Researcher: The target is a VapC family toxin from a Thermoproteota type II toxin-antitoxin system, and the binder is a nanobody. Where do they meet?

Target sequence: MFTVVEYPPSLKYVPEVIYPTKRDYALAIKWQVMLRKRGSPLPAVDLLIAAIAFNRGMELVTLDKHFEAVKQVEPQLRIVNRV

Starting nanobody: QVQLVESGGGLVQAGGSLRLSCAVSGRIPSNYAVGWFRQAPGKEREFVATINWGTDYTLYADSVKGRFTISRDTAKNMVFLQMNSLKIEDTALYYCAVLRLGIYGGRVFLYPPDYWGQGTQVTVSS

Predicted starting complex, target first:
């Protein structure tokens, strides 16, 4: 996926600091509870980033395959990875 | 196929206001955003503002924060840009666009837009 995009990395990125909201933290905690029951917990920071992406309707772009576990508990999370 | 038609451009005095409209024909998926970009003569096209279609999340370029407001009417498939306190440097051709947003390494970025409108001219006079 990255090779296709290239992307925009130089990207017309928006230089805005994103602060997590209470809703982002709550969702990340909810996901971690569900993931622990499935034997596939993720680092808290990673889940928070995924929650931010989900709550704002953004694609989560990552090379880390462990994020695929989040789709088992949140199928509508959009993940783009290169694997 | 998505088509975008901008309107509301014109000539305005510095300090004045304009409201741009973008009519979108076709369906906008909930993971997409509609945004405004602008291009002044001799400059590259630059980001102005976006609003996510499914979540109402908005982003603004630093140069327009506090002066411009993006909004949407999902029932009419329209997006608006309210431009207040206009400055001479806001003079540009303003484009509506349909695009996705992403997060990589904790930073937000814009994918290249999938669709562009034809643009509407905004000219701010002193």
């Amino acid at each position: 996926m990255f090779t296709v995009v290239e992307y925009p990395p130089s990207l017309k990125y928006v230089p805005e600091v994103i602060y997590p909201t209470k809703r982002d933290y709550a969702l990340a905690i909810k996901w971690q509870v569900m993931l622990r029951k499935r034997g596939s917990p993720l680092p808290a920071v990673d889940l928070l980033i995924a929650a931010i992406a989900f709550n704002r309707g953004m694609e989560l772009v990552t090379l880390d395959k462990h994020f695929e576990a989040v789709k088992q508990v949140e199928p509508q999370l959009r993940i783009v990875n290169r694997v | 196929q998505v088509q975008l038609v901008e309107s509301g451009g014109g000539l305005v005095q510095a300090g004045g206001s304009l409201r741009l409209s973008c009519a979108v024909s076709g369906r906008i998926p909930s993971n997409y955003a509609v945004g405004w970009f602008r291009q002044a003569p001799g400059k590259e096209r630059e980001f102005v503002a976006t609003i996510n279609w499914g979540t109402d999340y908005t982003l603004y370029a630093d140069s327009v924060k506090g002066r411009f407001t993006i909004s949407r009417d999902t029932a009419k498939n329209m997006v608006f840009l309210q431009m207040n306190s206009l400055k001479i440097e806001d003079t540009a051709l303003y484009y509506c666009a349909v695009l996705r947003l992403g997060i990589y390494g904790g930073r937000v970025f814009l994918y290249p837009p999938d669709y562009w409108g034809q643009g509407t001219q905004v000219t701010v006079s002193s």

Modeller: The site spans a helix, a strand and nearby loops. With each chain numbered sequentially, rather than by an antibody scheme, the binder's CDR3 pairs its backbone with target Val14, Glu59 and Val61 and packs around target Met58. CDR2 meets target Arg56 and Gly57. All structures and binding effects here are inferred by computation, not observed.

Researcher: Taking the best design so far as the parent sequence each time, is any binding benefit predicted from mutating binder Val108 to Ile?

Modeller: Yes, a predicted benefit, so this variant becomes the parent sequence. This CDR3 residue keeps its backbone hydrogen bond to target Val14 and its packing against target Ile18 and Met58, and now rests against Val14 too. The extra methyl group probably fills out this hydrophobic patch. Binder Tyr104 and Gly105 also gain contacts with target Pro8 and Tyr7, respectively.

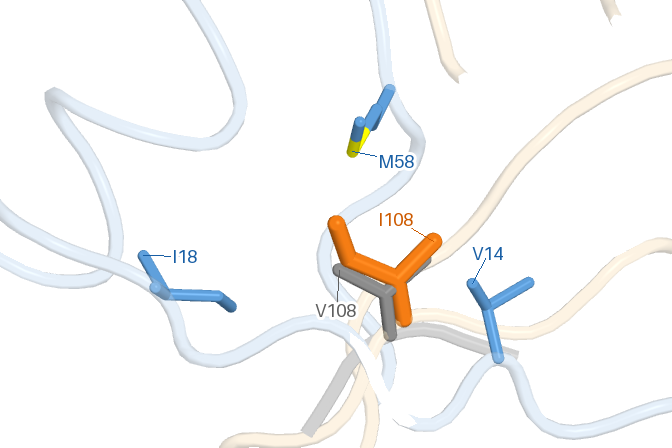
Val108 to Ile, with the old side chain gray, the new one orange, and target Val14, Ile18 and Met58 blue. Here and below, any dashes link polar atoms that lie close in one sampled model; the text follows the consensus of the predictions, so the two can differ.

Researcher: Is the Phe109 to Glu variant predicted to be the better binder?

Modeller: No, predicted worse. The CDR3 phenylalanine lies against target Leu11, Tyr13 and Val61. Glutamate trades that packing for a salt bridge to target Arg82, and binder Tyr104 and Gly105 lose contacts around target Tyr7. The charge pair apparently cannot repay the lost hydrophobic cover.

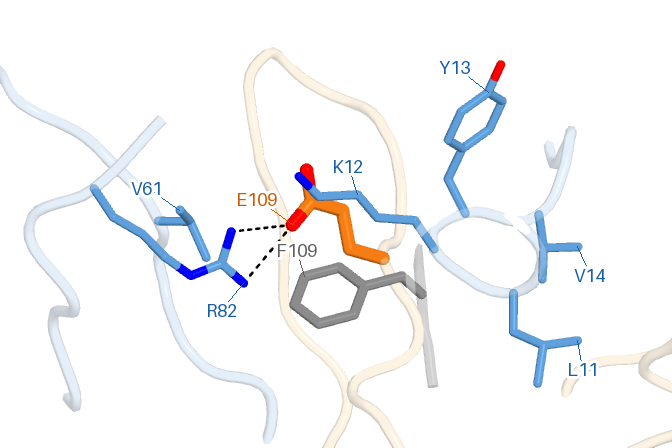
Phe109 to Glu, with target Leu11, Lys12, Tyr13, Val61 and Arg82.

Researcher: Is the Tyr57 to Phe variant expected to bind more tightly than the parent sequence?

Modeller: No, predicted binding is essentially unchanged, so tyrosine stays. Either ring at this CDR2 position sits against target Arg56 and Met58, which suggests the hydroxyl adds little.

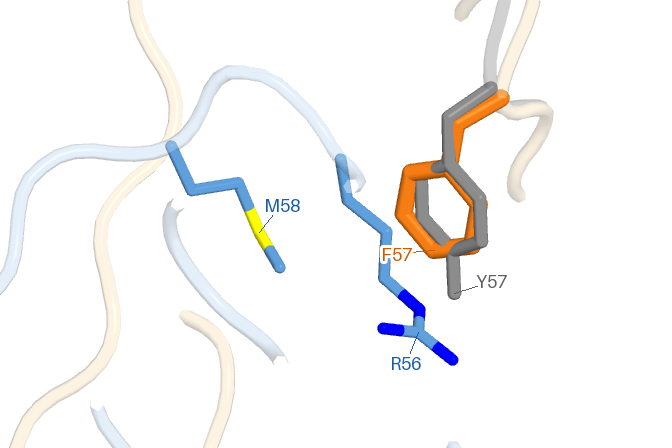
Tyr57 to Phe, with target Arg56 and Met58.

Researcher: True or false: Leu101 to Glu would boost predicted affinity.

Modeller: False; predicted affinity falls sharply. In CDR3, leucine covers target Met58 and pairs its backbone with target Glu59. With glutamate, the nanobody adopts a different pose, and that backbone bonds to target Glu16 instead. A negative charge is probably unwelcome between a hydrophobic side chain and another acid.

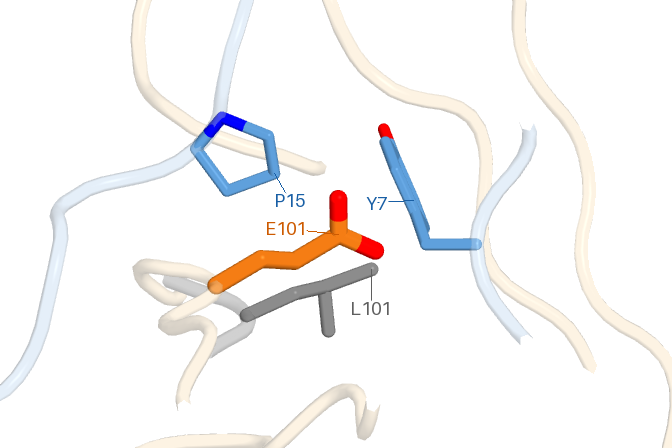
Leu101 to Glu, with the old binder overlaid on the new pose, beside target Tyr7 and Pro15.

Researcher: Any predicted benefit from Thr55 to Trp?

Modeller: None; it is a predicted liability. This CDR2 threonine touches target Arg56 and hydrogen-bonds to its backbone. Tryptophan spreads across target Asn55, Arg56 and Gly57 and bonds to the Asn55 backbone instead, while binder Asn52 loses its bond to Gly57 and CDR3 loses contacts with target Tyr7. The bulk seems to disturb more than it adds.

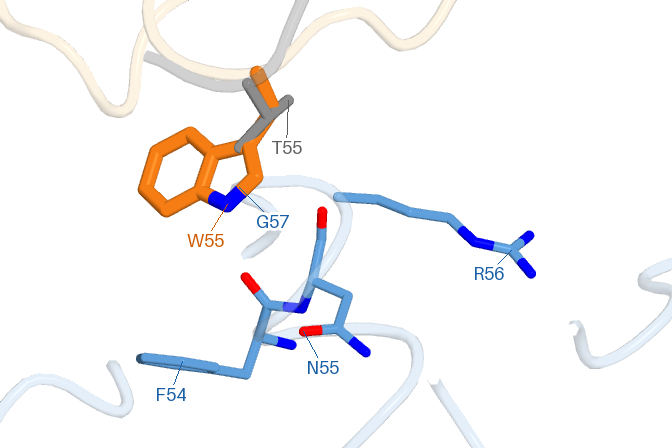
Thr55 to Trp, with target Phe54, Asn55, Arg56 and Gly57.

Researcher: Is Tyr57 to Lys predicted to make a better binder?

Modeller: No, predicted far worse. The ring's packing against target Arg56 and Met58 disappears, and lysine finds no lasting partner. The pose shifts, and binder Thr55 loses its hydrogen bond to Arg56. Since phenylalanine is tolerated, the likely causes are losing the ring and bringing a positive charge near arginine.

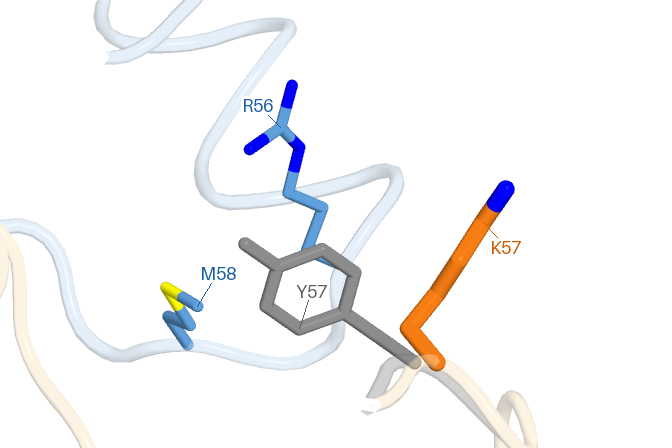
Tyr57 to Lys, with target Arg56 and Met58.

Researcher: Does Phe109 to Val tighten the modelled binding?

Modeller: No, modelled binding is about the same, and the parent sequence stands. Valine keeps target Leu11 and Tyr13, giving up Val61 and adding Lys12. Binder Pro112 reaches target Ser10, while contacts around target Tyr7 and Pro8 drop away. A smaller hydrophobic side chain appears sufficient here.

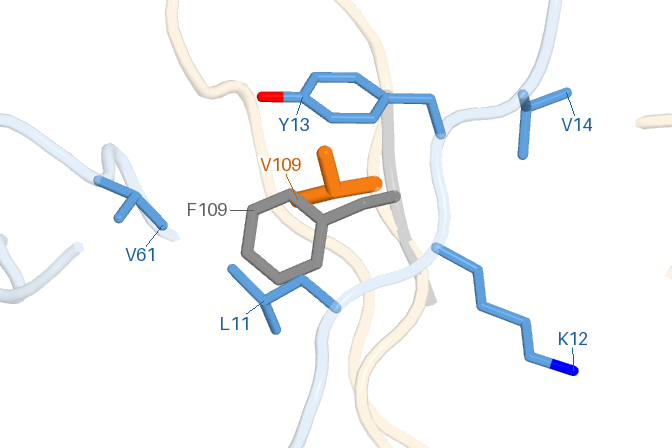
Phe109 to Val, with target Leu11, Lys12, Tyr13 and Val61.

Researcher: True or false: Gly102 to Ala would raise computed affinity.

Modeller: True, computed affinity goes up, and the mutation joins the parent sequence. Both residues only graze target Met58 and Glu59, with alanine also brushing Val61, so direct contact explains little. Alanine may restrict the flexibility of CDR3. Further along that loop, binder Phe109, Tyr111 and Pro112 gain packing with target Lys12, Leu11 and Ser10, respectively, although binder Tyr104 and Gly105 lose contacts.

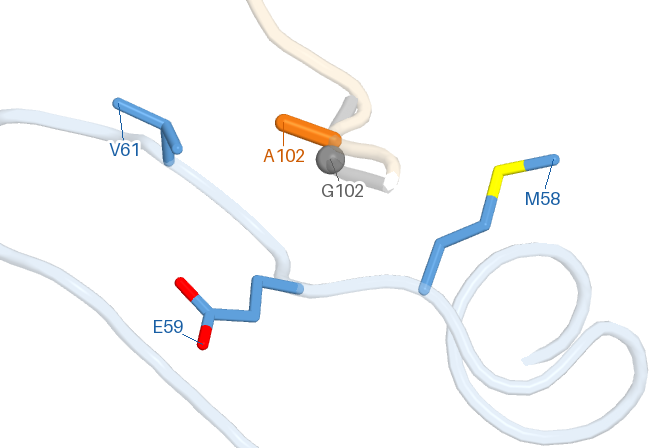
Gly102 to Ala, with target Met58, Glu59 and Val61.

Researcher: Is the Leu101 to Tyr variant predicted to bind better?

Modeller: No, predicted worse. Packing against target Met58 and the backbone bond to target Glu59 both go, leaving tyrosine skimming target Glu16 in a shifted pose. Together with the glutamate result, this suggests that the spot selects for size and shape as well as hydrophobicity.

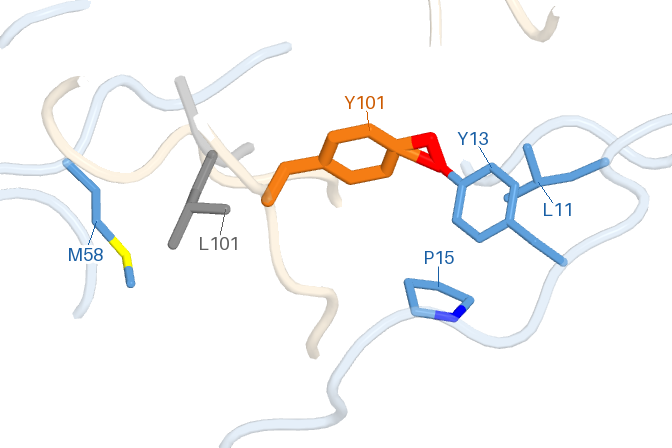
Leu101 to Tyr, with target Leu11, Tyr13, Pro15 and Met58.

Researcher: Is a variant combining Asn52 to Lys and Phe109 to Leu expected to bind more tightly?

Modeller: No; predicted binding is much weaker. In CDR2, asparagine hydrogen-bonds to the backbone of target Arg56 and Gly57, whereas lysine holds only Gly57. Leucine keeps target Leu11, Lys12 and Tyr13 but loses Tyr7. The earlier tolerance of valine makes lysine the likelier cause, but neither mutation is isolated.

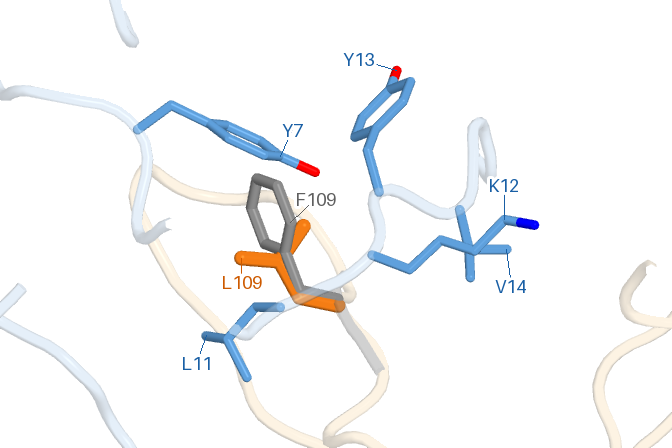
Phe109 to Leu, with target Tyr7, Leu11, Lys12 and Tyr13.

Researcher: True or false: Phe109 to Arg would improve predicted affinity.

Modeller: False; predicted affinity goes down. Of the ring's target partners, Tyr7, Leu11, Lys12 and Tyr13, arginine retains only Leu11, and binder Ile108 loses its packing against target Val14. With glutamate also unfavorable and valine tolerated, this patch seems to prefer a nonpolar residue to either charge.

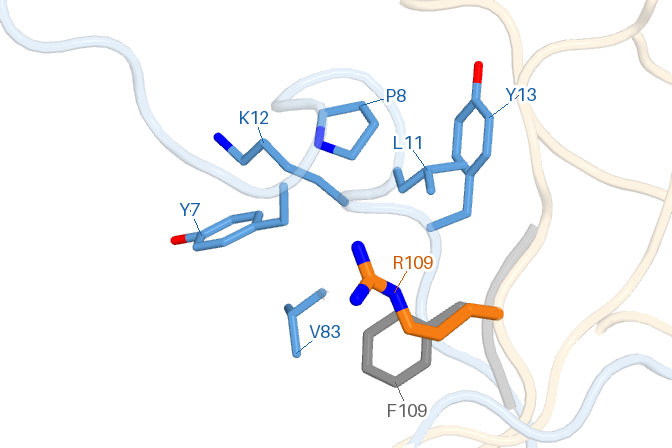
Phe109 to Arg, with target Tyr7, Leu11, Lys12 and Tyr13.

Researcher: Any computed benefit from Ile103 to Pro together with Phe109 to Lys?

Modeller: None; the pair is a severe predicted liability. No reliable pose emerges, so the new contacts are unknown. In the parent sequence, Ile103 of CDR3 nestles against target Ile52, Ala53 and Met58 and pairs its backbone with target Glu59 and Val61. Proline lacks an amide hydrogen and could break that pairing, while lysine puts charge on a nonpolar patch. Either or both could be responsible.

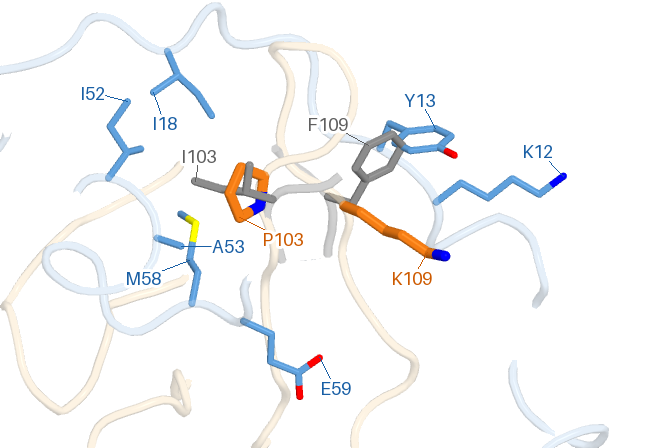
Ile103 to Pro and Phe109 to Lys, with target Lys12, Tyr13, Ile52, Ala53, Met58 and Glu59.

Researcher: Is Asn52 to Ile with Tyr57 to Met predicted to give the better binder?

Modeller: No, predicted far worse. The nanobody sits differently: isoleucine meets target Tyr13 and Pro15, and methionine has no stable contact. Removing both asparagine's hydrogen bonds to target Arg56 and Gly57 and the ring against target Arg56 and Met58 plausibly unmoors CDR2, though the two effects cannot be separated.

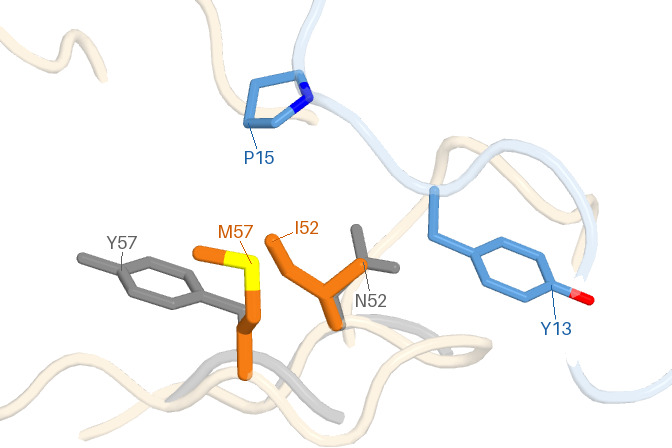
Asn52 to Ile and Tyr57 to Met, with the old binder overlaid on the new pose, beside target Tyr13 and Pro15.

Researcher: Does Asn31 to Pro give tighter predicted binding?

Modeller: No, predicted binding is essentially unchanged, so asparagine stays. Proline preserves this CDR1 position's contact with target Arg78 and adds target Gly57. An extra contact evidently need not bring a gain.

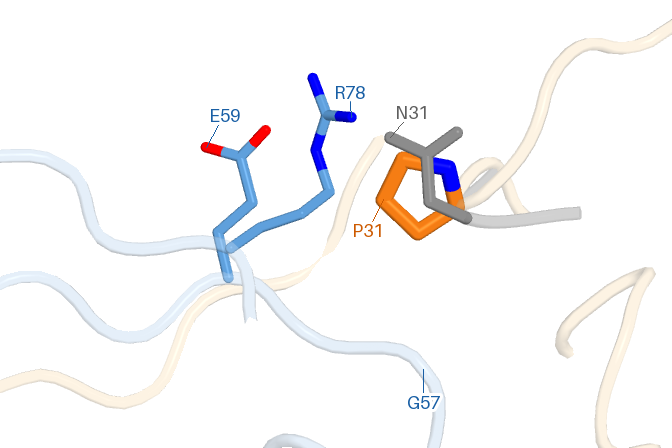
Asn31 to Pro, with target Gly57, Glu59 and Arg78.

Researcher: True or false: Gly106 to Asp would boost modelled affinity.

Modeller: False; modelled affinity stays level, and glycine is kept. Either residue at this CDR3 position only brushes target Ile18, so the charge can probably remain in water. Elsewhere, binder Tyr104 gains packing with target Pro8, while binder Ile108 loses it with target Val14.

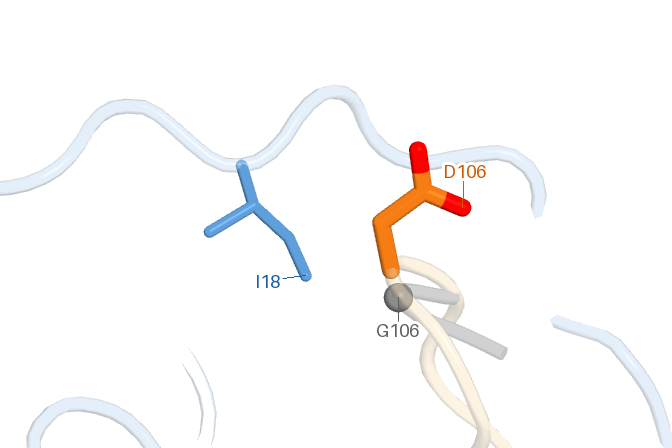
Gly106 to Asp, with target Ile18.

Researcher: Any predicted benefit from Pro29 to Ser plus Ile103 to Leu?

Modeller: Yes, a predicted benefit, and both enter the parent sequence. Leucine keeps the backbone bonds to target Glu59 and Val61 and the packing with target Ile52, Ala53 and Met58, and additionally reaches Ile49 in the target's helix. Binder Tyr104 gains target Val83, although CDR2 sheds some contacts. Position 29 in CDR1 has no persistent contact either way, so leucine's fit is the more visible explanation, but serine could contribute indirectly.

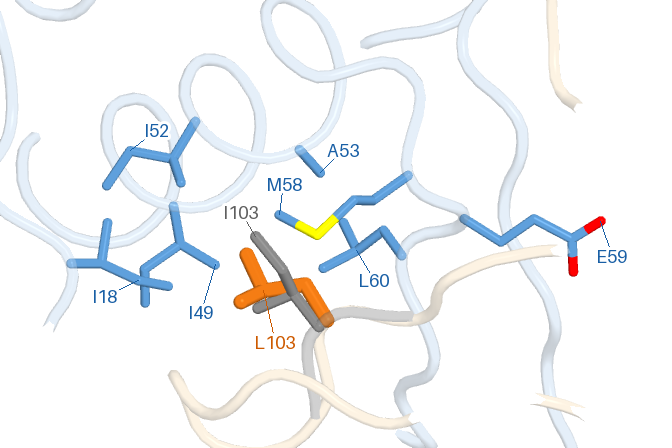
Ile103 to Leu, with target Ile49, Ile52, Ala53, Met58 and Glu59.

Researcher: Is the variant with Leu103 to Ile and Tyr104 to Phe predicted to be better?

Modeller: No, predicted worse. Restoring isoleucine gives up target Ile49. Next door in CDR3, phenylalanine keeps target Val61 but exchanges Pro8 and Val83 for Val5. This fits a preference for leucine, yet the missing hydroxyl might matter as well.

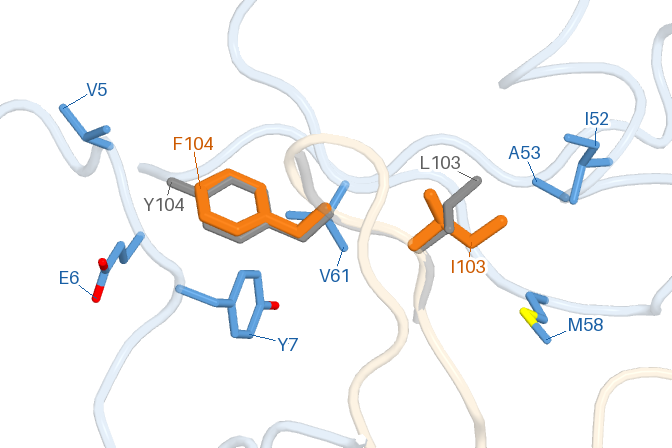
Leu103 to Ile and Tyr104 to Phe, with target Val5, Ile52, Ala53, Met58 and Val61.

Researcher: Is the Leu59 to His variant expected to bind more tightly?

Modeller: No; predicted binding is weaker. This framework leucine leans on target Val14 and Glu16. Histidine hydrogen-bonds to Glu16 but leaves Val14, and binder Lys65 loses its salt bridge to Glu16. The new bond seems a poor exchange for both.

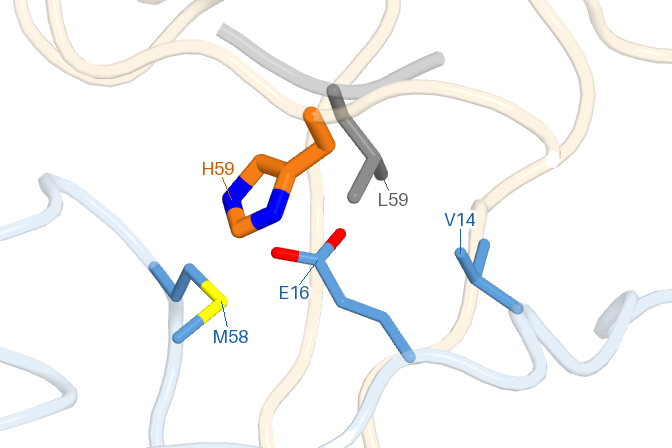
Leu59 to His, with target Val14, Glu16 and Met58.

Researcher: Which design comes out best overall?

Modeller: The one carrying Pro29 to Ser, Gly102 to Ala, Ile103 to Leu and Val108 to Ile. It is predicted to bind far better than the start, with a confidently modelled interface.

Final sequence: QVQLVESGGGLVQAGGSLRLSCAVSGRISSNYAVGWFRQAPGKEREFVATINWGTDYTLYADSVKGRFTISRDTAKNMVFLQMNSLKIEDTALYYCAVLRLALYGGRIFLYPPDYWGQGTQVTVSS

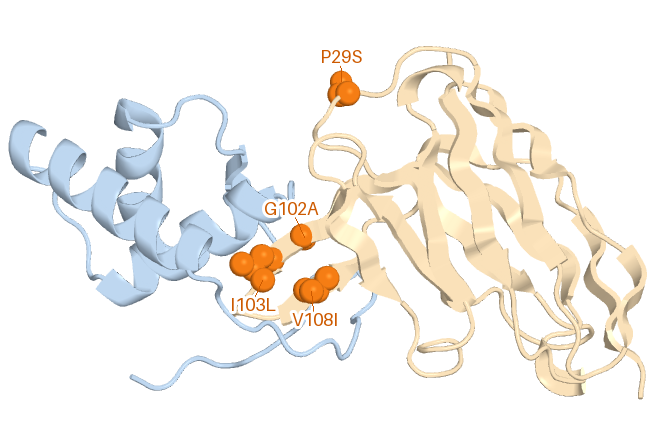
The final complex, with the target pale blue, the binder pale orange and side chains that differ from the start as orange spheres.

Researcher: What does this target want from a binder?

Modeller: The predictions favor a CDR3 that pairs its backbone with target Val14, Glu59 and Val61 and surrounds those bonds with well-fitted hydrophobic side chains. That means binder Leu101 on target Met58, binder Ile108 by target Ile18, and probably binder Leu103 reaching target Ile49. In the binder, alanine is preferred to glycine at 102, and 109 suits a nonpolar residue such as phenylalanine or valine.

Around that core, they favor an aromatic ring at binder position 57, threonine at 55, leucine at 59 and probably asparagine at 52. Salt bridges from binder Lys65 and Arg100 to target Glu16 and Glu59 remain in the final design, though no variant mutates them.

They disfavor charge at binder position 109, glutamate or tyrosine at 101, lysine at 57, tryptophan at 55, histidine at 59 and possibly proline at 103. Modest nonpolar changes that preserve the CDR3 backbone pairing fare best.